The surface that the nanobody covered on this target, an ATP-binding protein from the Bacteroidota/Chlorobiota group, was formed by several helices and an adjoining loop. The helices mixed charged side chains with aliphatic and aromatic ones, and the loop was largely acidic. Every structure and binding outcome described here was computed, and none was measured.

Target sequence: MKISRNISIRNRIEETVAVNNLVEETALEAGFLQKDVYDILIALDEILSNIVYYAYPNGKEGIIDIRIEMEGDDLTVSFIDEGIAFDPLAKADPDLAVPVEDREIGGLGIFIVKKLMNRVVYTREAGKNILVISKTKHGVNNGN

Starting nanobody: EVQLVESGGGLVQAGGSLRLSCVASGINIRISIMAWYRQPPGNERDWVATIVRGIELYADSVKGRFTVSRDNAKNTLYLQMNSLEPEDTATYYCWDRRHRIWGQGTLVTVSS

Predicted complex (target, then binder):
């Protein structure tokens, strides 16, 4: 089975709902169990919210392109933006620029996404941040 | 719109228990990363506990005494606080990580 879908949003948190809906619909159509769909949505929200809040600093508006691909048993979601060089799963600098709620649990976003997904890869290339996550349909536990 | 409304605070003697609730609207807590924070009088907010998909994390100061949980059908987050100490006196806040949204807080006062 091959599925390929794309959506572009502005860096506004309310626009991420459309991405959630498209990814959920695609994962269900591809035959993922509801439990695994929840895992994908949690990882998606963590990554998107970090891109929305941090990739375009100082109130700058920007576009986030999301590509959703199903091939074989693997669902892959790619996040592409042209913001500053920013890995949305990197541990924030523990210094003073980070809100206290992000400092005290240190690296929770990375831990959660890696626990829930089979693959996570960040690249910075040609002025773009590219983050790729994937989940495999046939029962592979994501590092438990 | 996202709203978080905390309740259940009050005055309690040391050694006592309270259960705090946070009713959420505009989000689905089943797929959310939610946390409790507290702000002691005159101090900055401190992290208390985080819950996501059955994962529960606690600050060292509350481990073994506090339990975070949720009821997905009621879209409600809970904090069960046992063996309360005067140092637990604070305004307790519910927090949604995705939207960076705080509730209005509920005051817990623990008397000696």
């Amino acid at each position: 089975m091959k599925i390929s879908r794309n959506i572009s949003i502005r860096n506004r948190i309310e626009e991420t709902v459309a991405v959630n809906n498209l990814v959920e619909e695609t994962a269900l159509e591809a035959g993922f169990l509801q439990k695994d769909v929840y895992d994908i949505l949690i990882a998606l929200d963590e990554i998107l919210s970090n891109i929305v809040y941090y990739a375009y600093p100082n109130g700058k508006e920007g576009i986030i392109d999301i590509r959703i691909e199903m091939e074989g048993d693997d669902l892959t979601v790619s996040f592409i933006d042209e913001g500053i060089a920013f890995d949305p799963l990197a541990k924030a600098d523990p210094d003073l620029a980070v809100p206290v709620e992000d400092r005290e649990i240190g690296g929770l976003g990375i831990f959660i996404v890696k626990k829930l997904m089979n693959r996570v890869v960040y690249t910075r290339e040609a002025g773009k941040n590219i983050l790729v996550i994937s989940k495999t349909k046939h029962g592979v536990n994501n590092g438990n | 719109e996202v709203q978080l409304v905390e309740s259940g605070g009050g005055l309690v003697q040391a050694g006592g228990s309270l259960r705090l609730s946070c009713v959420a609207s505009g989000i689905n807590i089943r797929i959310s990363i939610m946390a409790w924070y507290r702000q002691p009088p005159g101090n900055e907010r401190d992290w208390v506990a985080t819950i996501v998909r059955g994962i529960e994390l606690y600050a060292d100061s509350v481990k073994g005494r506090f339990t975070v949980s949720r009821d997905n059908a009621k879209n409600t987050l809970y904090l069960q606080m046992n063996s309360l100490e005067p140092e637990d006196t604070a305004t307790y806040y519910c927090w949604d990580r995705r939207h960076r949204i705080w509730g209005q807080g509920t005051l817990v006062t623990v008397s000696s």

Residues are numbered sequentially along each chain, with no antibody scheme. At the start, the binder's CDR1 lay against target Tyr38, Leu41 and Ile112, while CDR2 reached from target Asp39 and Ile42 to Phe111 and Lys115. CDR3 formed salt bridges with target Asp45 and Glu46, and the framework met the target loop around Glu101 and Glu104. Each candidate was made from the best design so far, called the template, and compared with it.

With binder Ile55 to Val, Leu57 to Arg and Arg100 to Ser, the modelled complex seemed far more loosely bound. In the template, Ile55 had rested on target Phe111 and Lys115, Leu57 had grazed target Leu108, and Arg100 had hydrogen bonded to target Asn50 while lying against target Tyr53. The candidate could not be placed reliably. A charge beside Leu108 or the loss of the long side chain at position 100 may have hurt, but the mutations could not be judged separately, and none was kept.

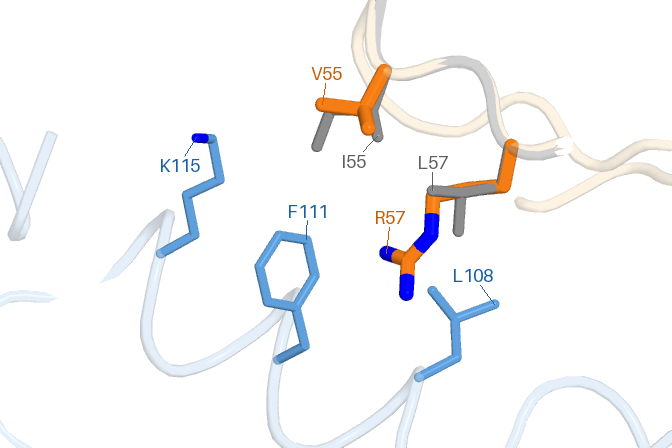
Binder Leu57 to Arg and Ile55 to Val are laid onto the earlier pose near target Leu108, Phe111 and Lys115, with old side chains gray, new ones orange and target residues blue. The close-ups each come from a single predicted structure, whose polar contacts are dashed; the text goes by what most predictions agree on, which may be fewer bonds.

Predicted affinity after binder Arg98 to Tyr stood below that of the template. The arginine had formed a salt bridge with target Asp45, hydrogen bonded to target Thr16 and leaned on target Ile13. No dependable pose emerged with tyrosine, whose stiff, neutral ring presumably could not replace a flexible cation beside the aspartate. Arg98 stayed.

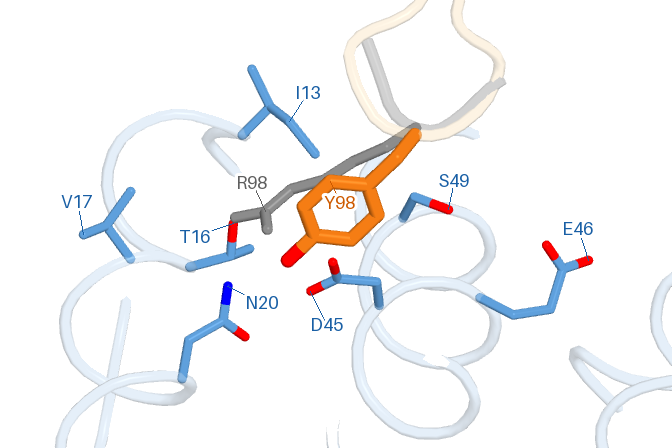
Binder Arg98 to Tyr is laid onto the earlier pose among target Ile13, Thr16, Asn20 and Asp45.

Binder Leu57 to Val was predicted to be beneficial for binding the target. Leucine had only brushed target Leu108, whereas valine packed against it, as did binder Thr50. Binder Arg100 also gained a hydrogen bond to target Ser49, although binder Ile33 left target Ile112. The shorter side chain may have let CDR2 settle more closely around Leu108 while keeping the contact hydrophobic. This candidate became the template.

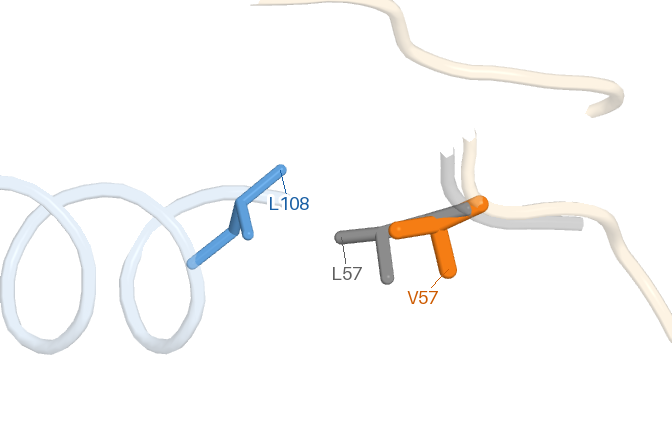
Binder Leu57 to Val is shown beside target Leu108.

The computed call for binder Arg97 to Asn was that binding went sharply down. In the template, this arginine had made salt bridges to target Glu46 on a helix and target Asp102 in the loop, and had packed against target Ile105. The asparagine candidate had no trustworthy pose. A short, neutral amide probably could not link those acidic groups, and the template was retained.

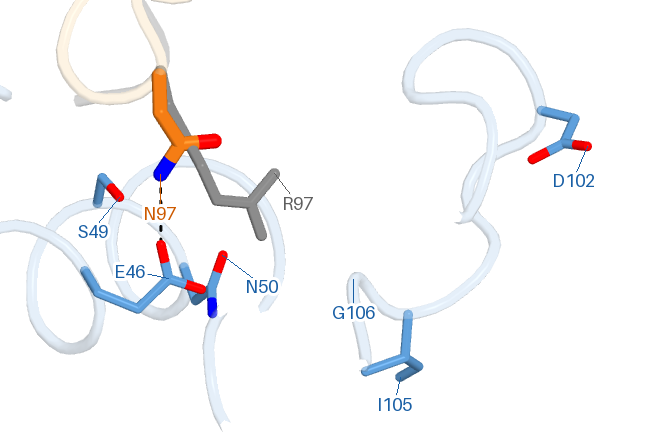
Binder Arg97 to Asn is shown with target Glu46, Asp102 and Ile105.

The binder Arg53 to Ala variant looked, in the prediction, like a worse binder than the template. Arginine had paired with target Asp39 and lain along target Ile42, while alanine lost the salt bridge and scarcely reached Ile42. Binder Ile33 picked up packing on target Ile42 and Ile112, and binder Glu44 paired with target Arg103, but other contacts fell away. The position seemed to need both reach and positive charge, so the alanine was dropped.

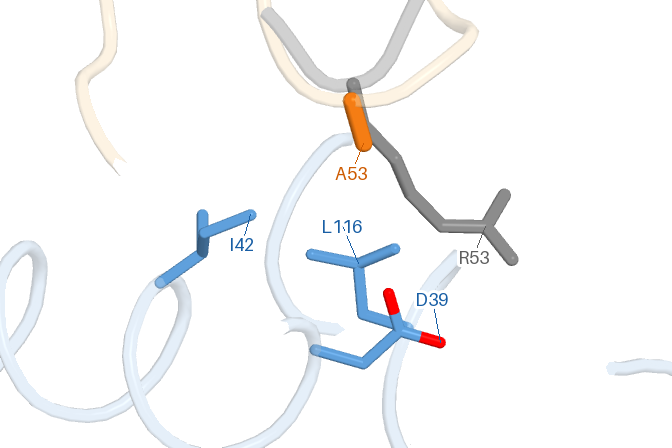
Binder Arg53 to Ala is shown near target Asp39, Ile42 and Leu116.

For binder Arg30 to Ile together with Arg97 to Asp, expected affinity declined from the template. Isoleucine kept the packing that Arg30 had made on target Tyr38. Aspartate gave up the salt bridges of Arg97 and put a negative charge near target Glu46, making it the likelier cause, though it was not tested alone. The contacts did not explain why this pair suffered less than the asparagine at position 97. Neither mutation was kept.

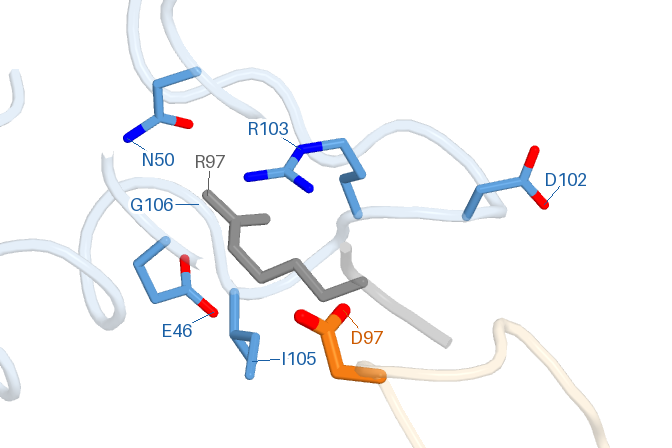
Binder Arg97 to Asp is shown near target Glu46, Asp102 and Ile105.

With binder Arg100 to Asp, the predicted complex seemed much more loosely bound. The template's arginine had hydrogen bonded to target Ser49 and Asn50, packed against target Tyr53 and formed a salt bridge with target Asp102. The candidate yielded no convincing pose. Aspartate likely lacked the length to cover the tyrosine and brought the wrong charge toward the acidic loop. The template was unchanged.

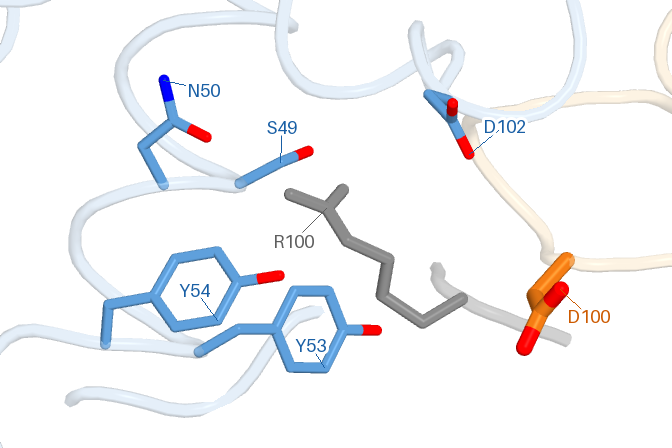
Binder Arg100 to Asp is shown with target Ser49, Asn50, Tyr53 and Asp102.

Modelled affinity after binder Arg53 to Lys stood above that of the template. Lysine preserved the salt bridge to target Asp39 and the packing on target Ile42, and also reached target Leu116. Elsewhere, binder Tyr37 gained a hydrogen bond to target Glu104, and binder Val52 met target Leu108. Unlike alanine, lysine kept the charge, and its slimmer tip may have fitted this partly hydrophobic spot better than a guanidinium group. It was carried forward.

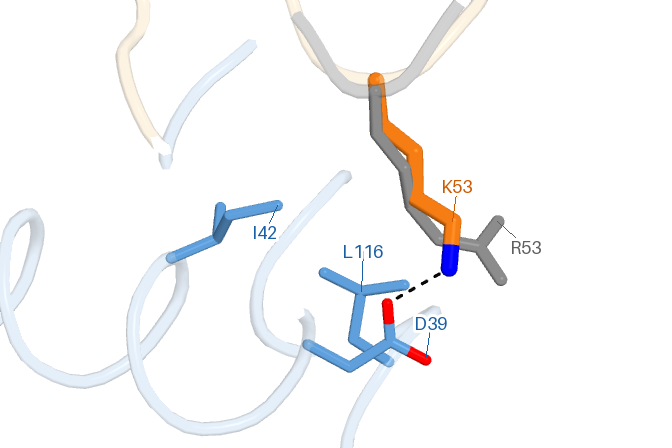
Binder Arg53 to Lys is shown with target Asp39, Ile42 and Leu116.

Binder Arg98 to Leu was likely, by the prediction, to be detrimental to binding relative to the template. Leucine packed against target Ile13, Asp45 and Ser49, but the salt bridge to Asp45 disappeared, along with the hydrogen bond to target Thr16 and a backbone hydrogen bond with target Tyr53. Together with the tyrosine result, this suggested that filling the space was no substitute for pairing with the aspartate. Leucine was not adopted.

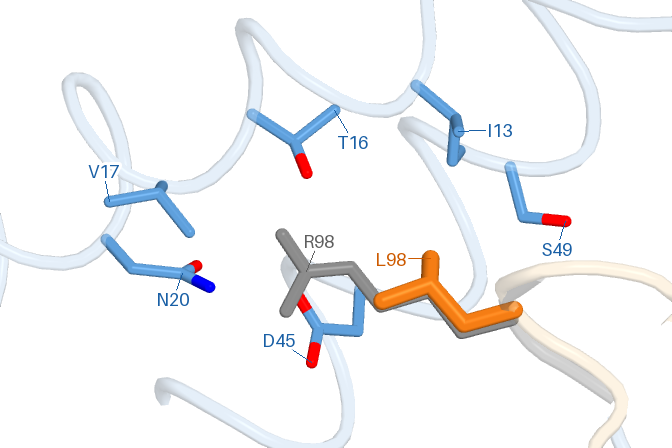
Binder Arg98 to Leu is shown among target Ile13, Thr16, Asp45 and Ser49.

For binder Lys53 to Gly with His99 to Asn, the computed call was that binding went down. Glycine lost the lysine's links to target Asp39 and Leu116 and kept only a faint touch on target Ile42. Histidine had packed on target Ile13 and made a backbone hydrogen bond with target Tyr53, whereas asparagine merely skimmed both. The glycine echoed the earlier alanine, but either mutation could have contributed, and both were discarded.

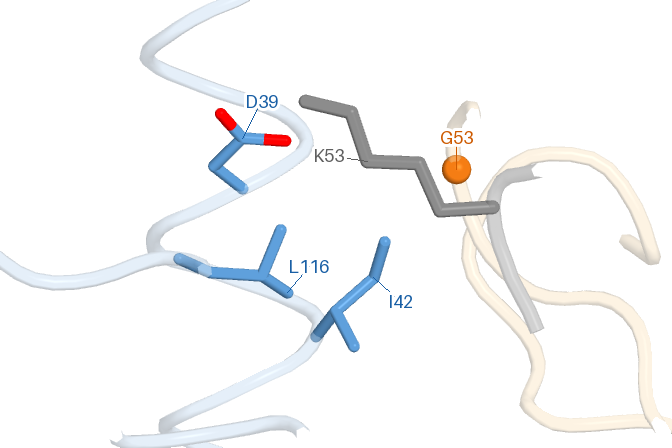
Binder Lys53 to Gly is shown near target Asp39, Ile42 and Leu116.

The binder Ile31 to Glu variant looked like a weaker predicted binder than the template. Isoleucine had sat in a hydrophobic patch formed by target Tyr38, Leu41 and Ile42. Glutamate still packed on Tyr38 and hydrogen bonded to it, but left the other two, and the pose shifted, rearranging the framework's contacts with the target loop. A carboxylate was probably a poor match for this patch, and Ile31 remained.

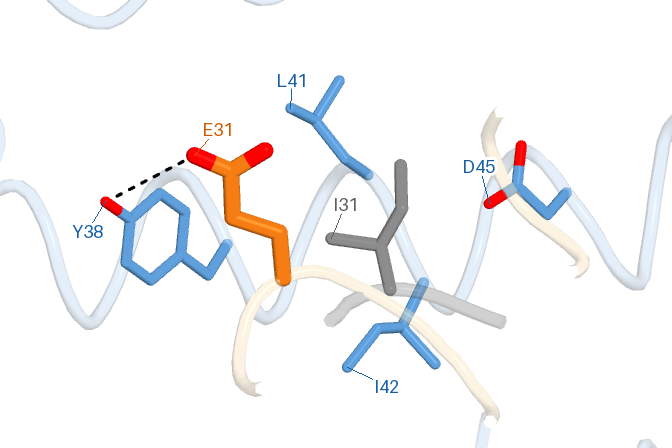
Binder Ile31 to Glu is shown with target Tyr38, Leu41, Ile42 and Asp45.

With binder Val52 to Arg and His99 to Ile, expected affinity showed a steep decline from the template. Valine had nestled against target Leu108 and Ile112, and histidine had contacted target Ile13 and Tyr53. The candidate's pose was too uncertain to give new contacts. A large cation would plausibly be hard to accommodate among the aliphatic residues facing position 52, but the effect of Ile99 could not be separated out. Both mutations were rejected.

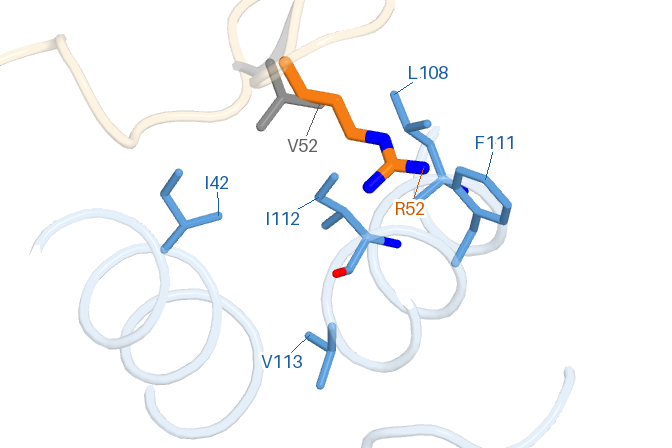
Binder Val52 to Arg is laid onto the earlier pose among target Ile42, Leu108, Phe111 and Ile112.

With binder Ile31 to Ala and Ile55 to Tyr, the computed complex seemed far more loosely bound. Ile31 had packed on target Tyr38, Leu41 and Ile42, while Ile55 had lightly touched target Leu108, Phe111, Ile112 and Lys115. Neither replacement held a steady contact. The pose moved, and binder Val52 and Arg97 lost their packing on target Leu108 and Glu46, respectively. Too little bulk at position 31, too much at 55, or both may have unseated the binder. The template stood.

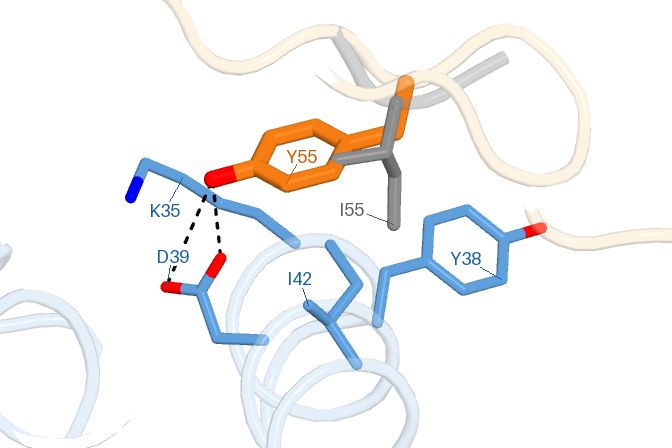
Binder Ile55 to Tyr is shown with the old binder laid onto the new pose, near target Lys35, Tyr38, Asp39 and Ile42.

Predicted affinity after binder Arg98 to Lys and Arg100 to Lys stood above that of the template. Lys98 kept the arginine's bonds to target Asp45, Thr16 and Tyr53, and added a hydrogen bond to target Asn20 and packing on target Ile13. Lys100 stayed against Tyr53 but exchanged the links to target Ser49, Asn50 and Asp102 for a hydrogen bond to target Tyr54. The pose shifted, drawing binder Tyr37 away from the loop and bringing binder Ile33 onto target Glu46 and Ile112. Long, positive side chains thus seemed to suit both positions, even without the Asp102 salt bridge. Neither lysine could be credited alone, and both entered the template.

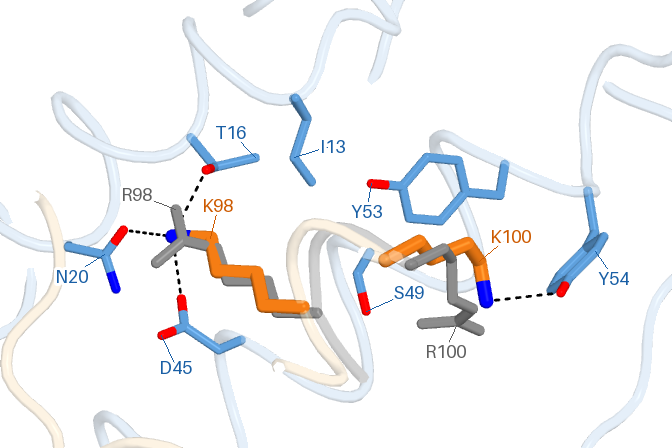
Binder Arg98 to Lys and Arg100 to Lys are shown with target Thr16, Asn20, Asp45, Tyr53 and Tyr54.

Binder Asn28 to Leu, Val52 to Ala and Ile55 to Val were together predicted to be beneficial for binding. Position 28 had no lasting target contact before or after. Val52 had packed on target Ile42 and Ile112, while alanine only grazed Ile112. Ile55 had rested on target Lys115, whereas valine also engaged target Phe111 and Ile112, and binder Lys53 gained packing on target Tyr38. Smaller side chains may have let CDR2 lie closer to the helices, though no mutation was isolated. Val55 had also been in the first candidate, so it was evidently tolerable in different company. All three were carried forward.

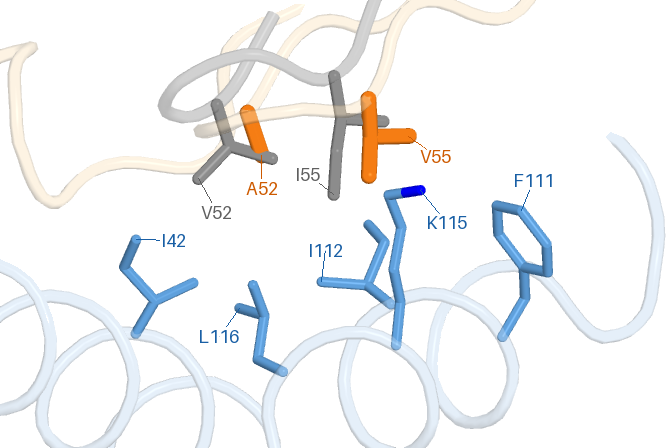
Binder Ile55 to Val and Val52 to Ala are shown with target Ile42, Phe111, Ile112 and Lys115.

The computed call for binder Ile33 to Val was that binding went down. Isoleucine had spanned target Ile42, Glu46 and Ile112, and valine kept the latter two but no longer reached Ile42. The extra methyl group apparently completed the packing here, so Ile33 was retained.

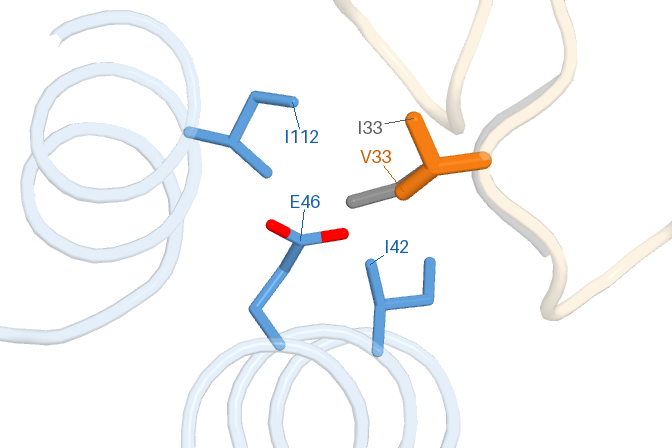
Binder Ile33 to Val is shown with target Ile42, Glu46 and Ile112.

The best design overall carried Asn28 to Leu, Val52 to Ala, Arg53 to Lys, Ile55 to Val, Leu57 to Val, Arg98 to Lys and Arg100 to Lys. It was predicted to bind far better than the starting nanobody, and its interface was modelled with confidence.

Final nanobody: EVQLVESGGGLVQAGGSLRLSCVASGILIRISIMAWYRQPPGNERDWVATIAKGVEVYADSVKGRFTVSRDNAKNTLYLQMNSLEPEDTATYYCWDRKHKIWGQGTLVTVSS

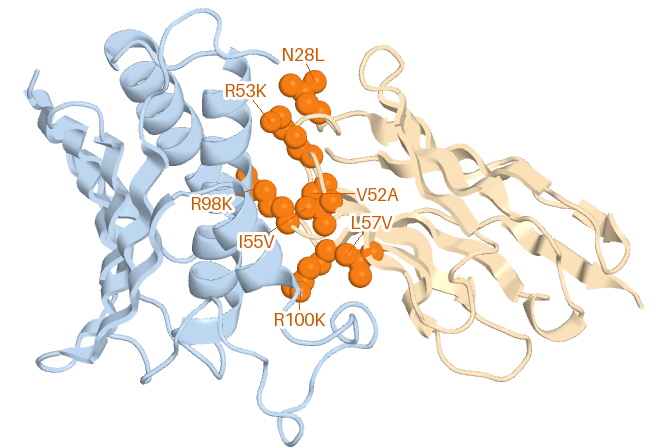
The whole final complex is shown with the target pale blue, the binder pale orange and the side chains that differ from the start as orange spheres.

Above all, the predictions favored long, positively charged binder side chains facing the target's acidic surface: Lys53 at target Asp39, Arg97 at target Glu46 and the loop, and Lys98 at target Asp45. Position 100 favored the same kind of side chain, lying against target Tyr53. Lysine outperformed arginine at 53 and, as a pair, at 98 and 100, while every candidate with a neutral or acidic residue at one of these four positions fared worse.

The hydrophobic surface favored aliphatic side chains of the right size. Isoleucine suited binder position 31, by target Tyr38, and position 33, between target Ile42 and Ile112. Compact residues suited CDR2 against target Leu108, Phe111 and Ile112, with direct evidence for Val57 and only joint evidence for Ala52 and Val55. The predictions argued against shortening Ile33 or placing an acid at 31 and, less directly, against bulky or charged side chains at binder positions 52, 55 and 57.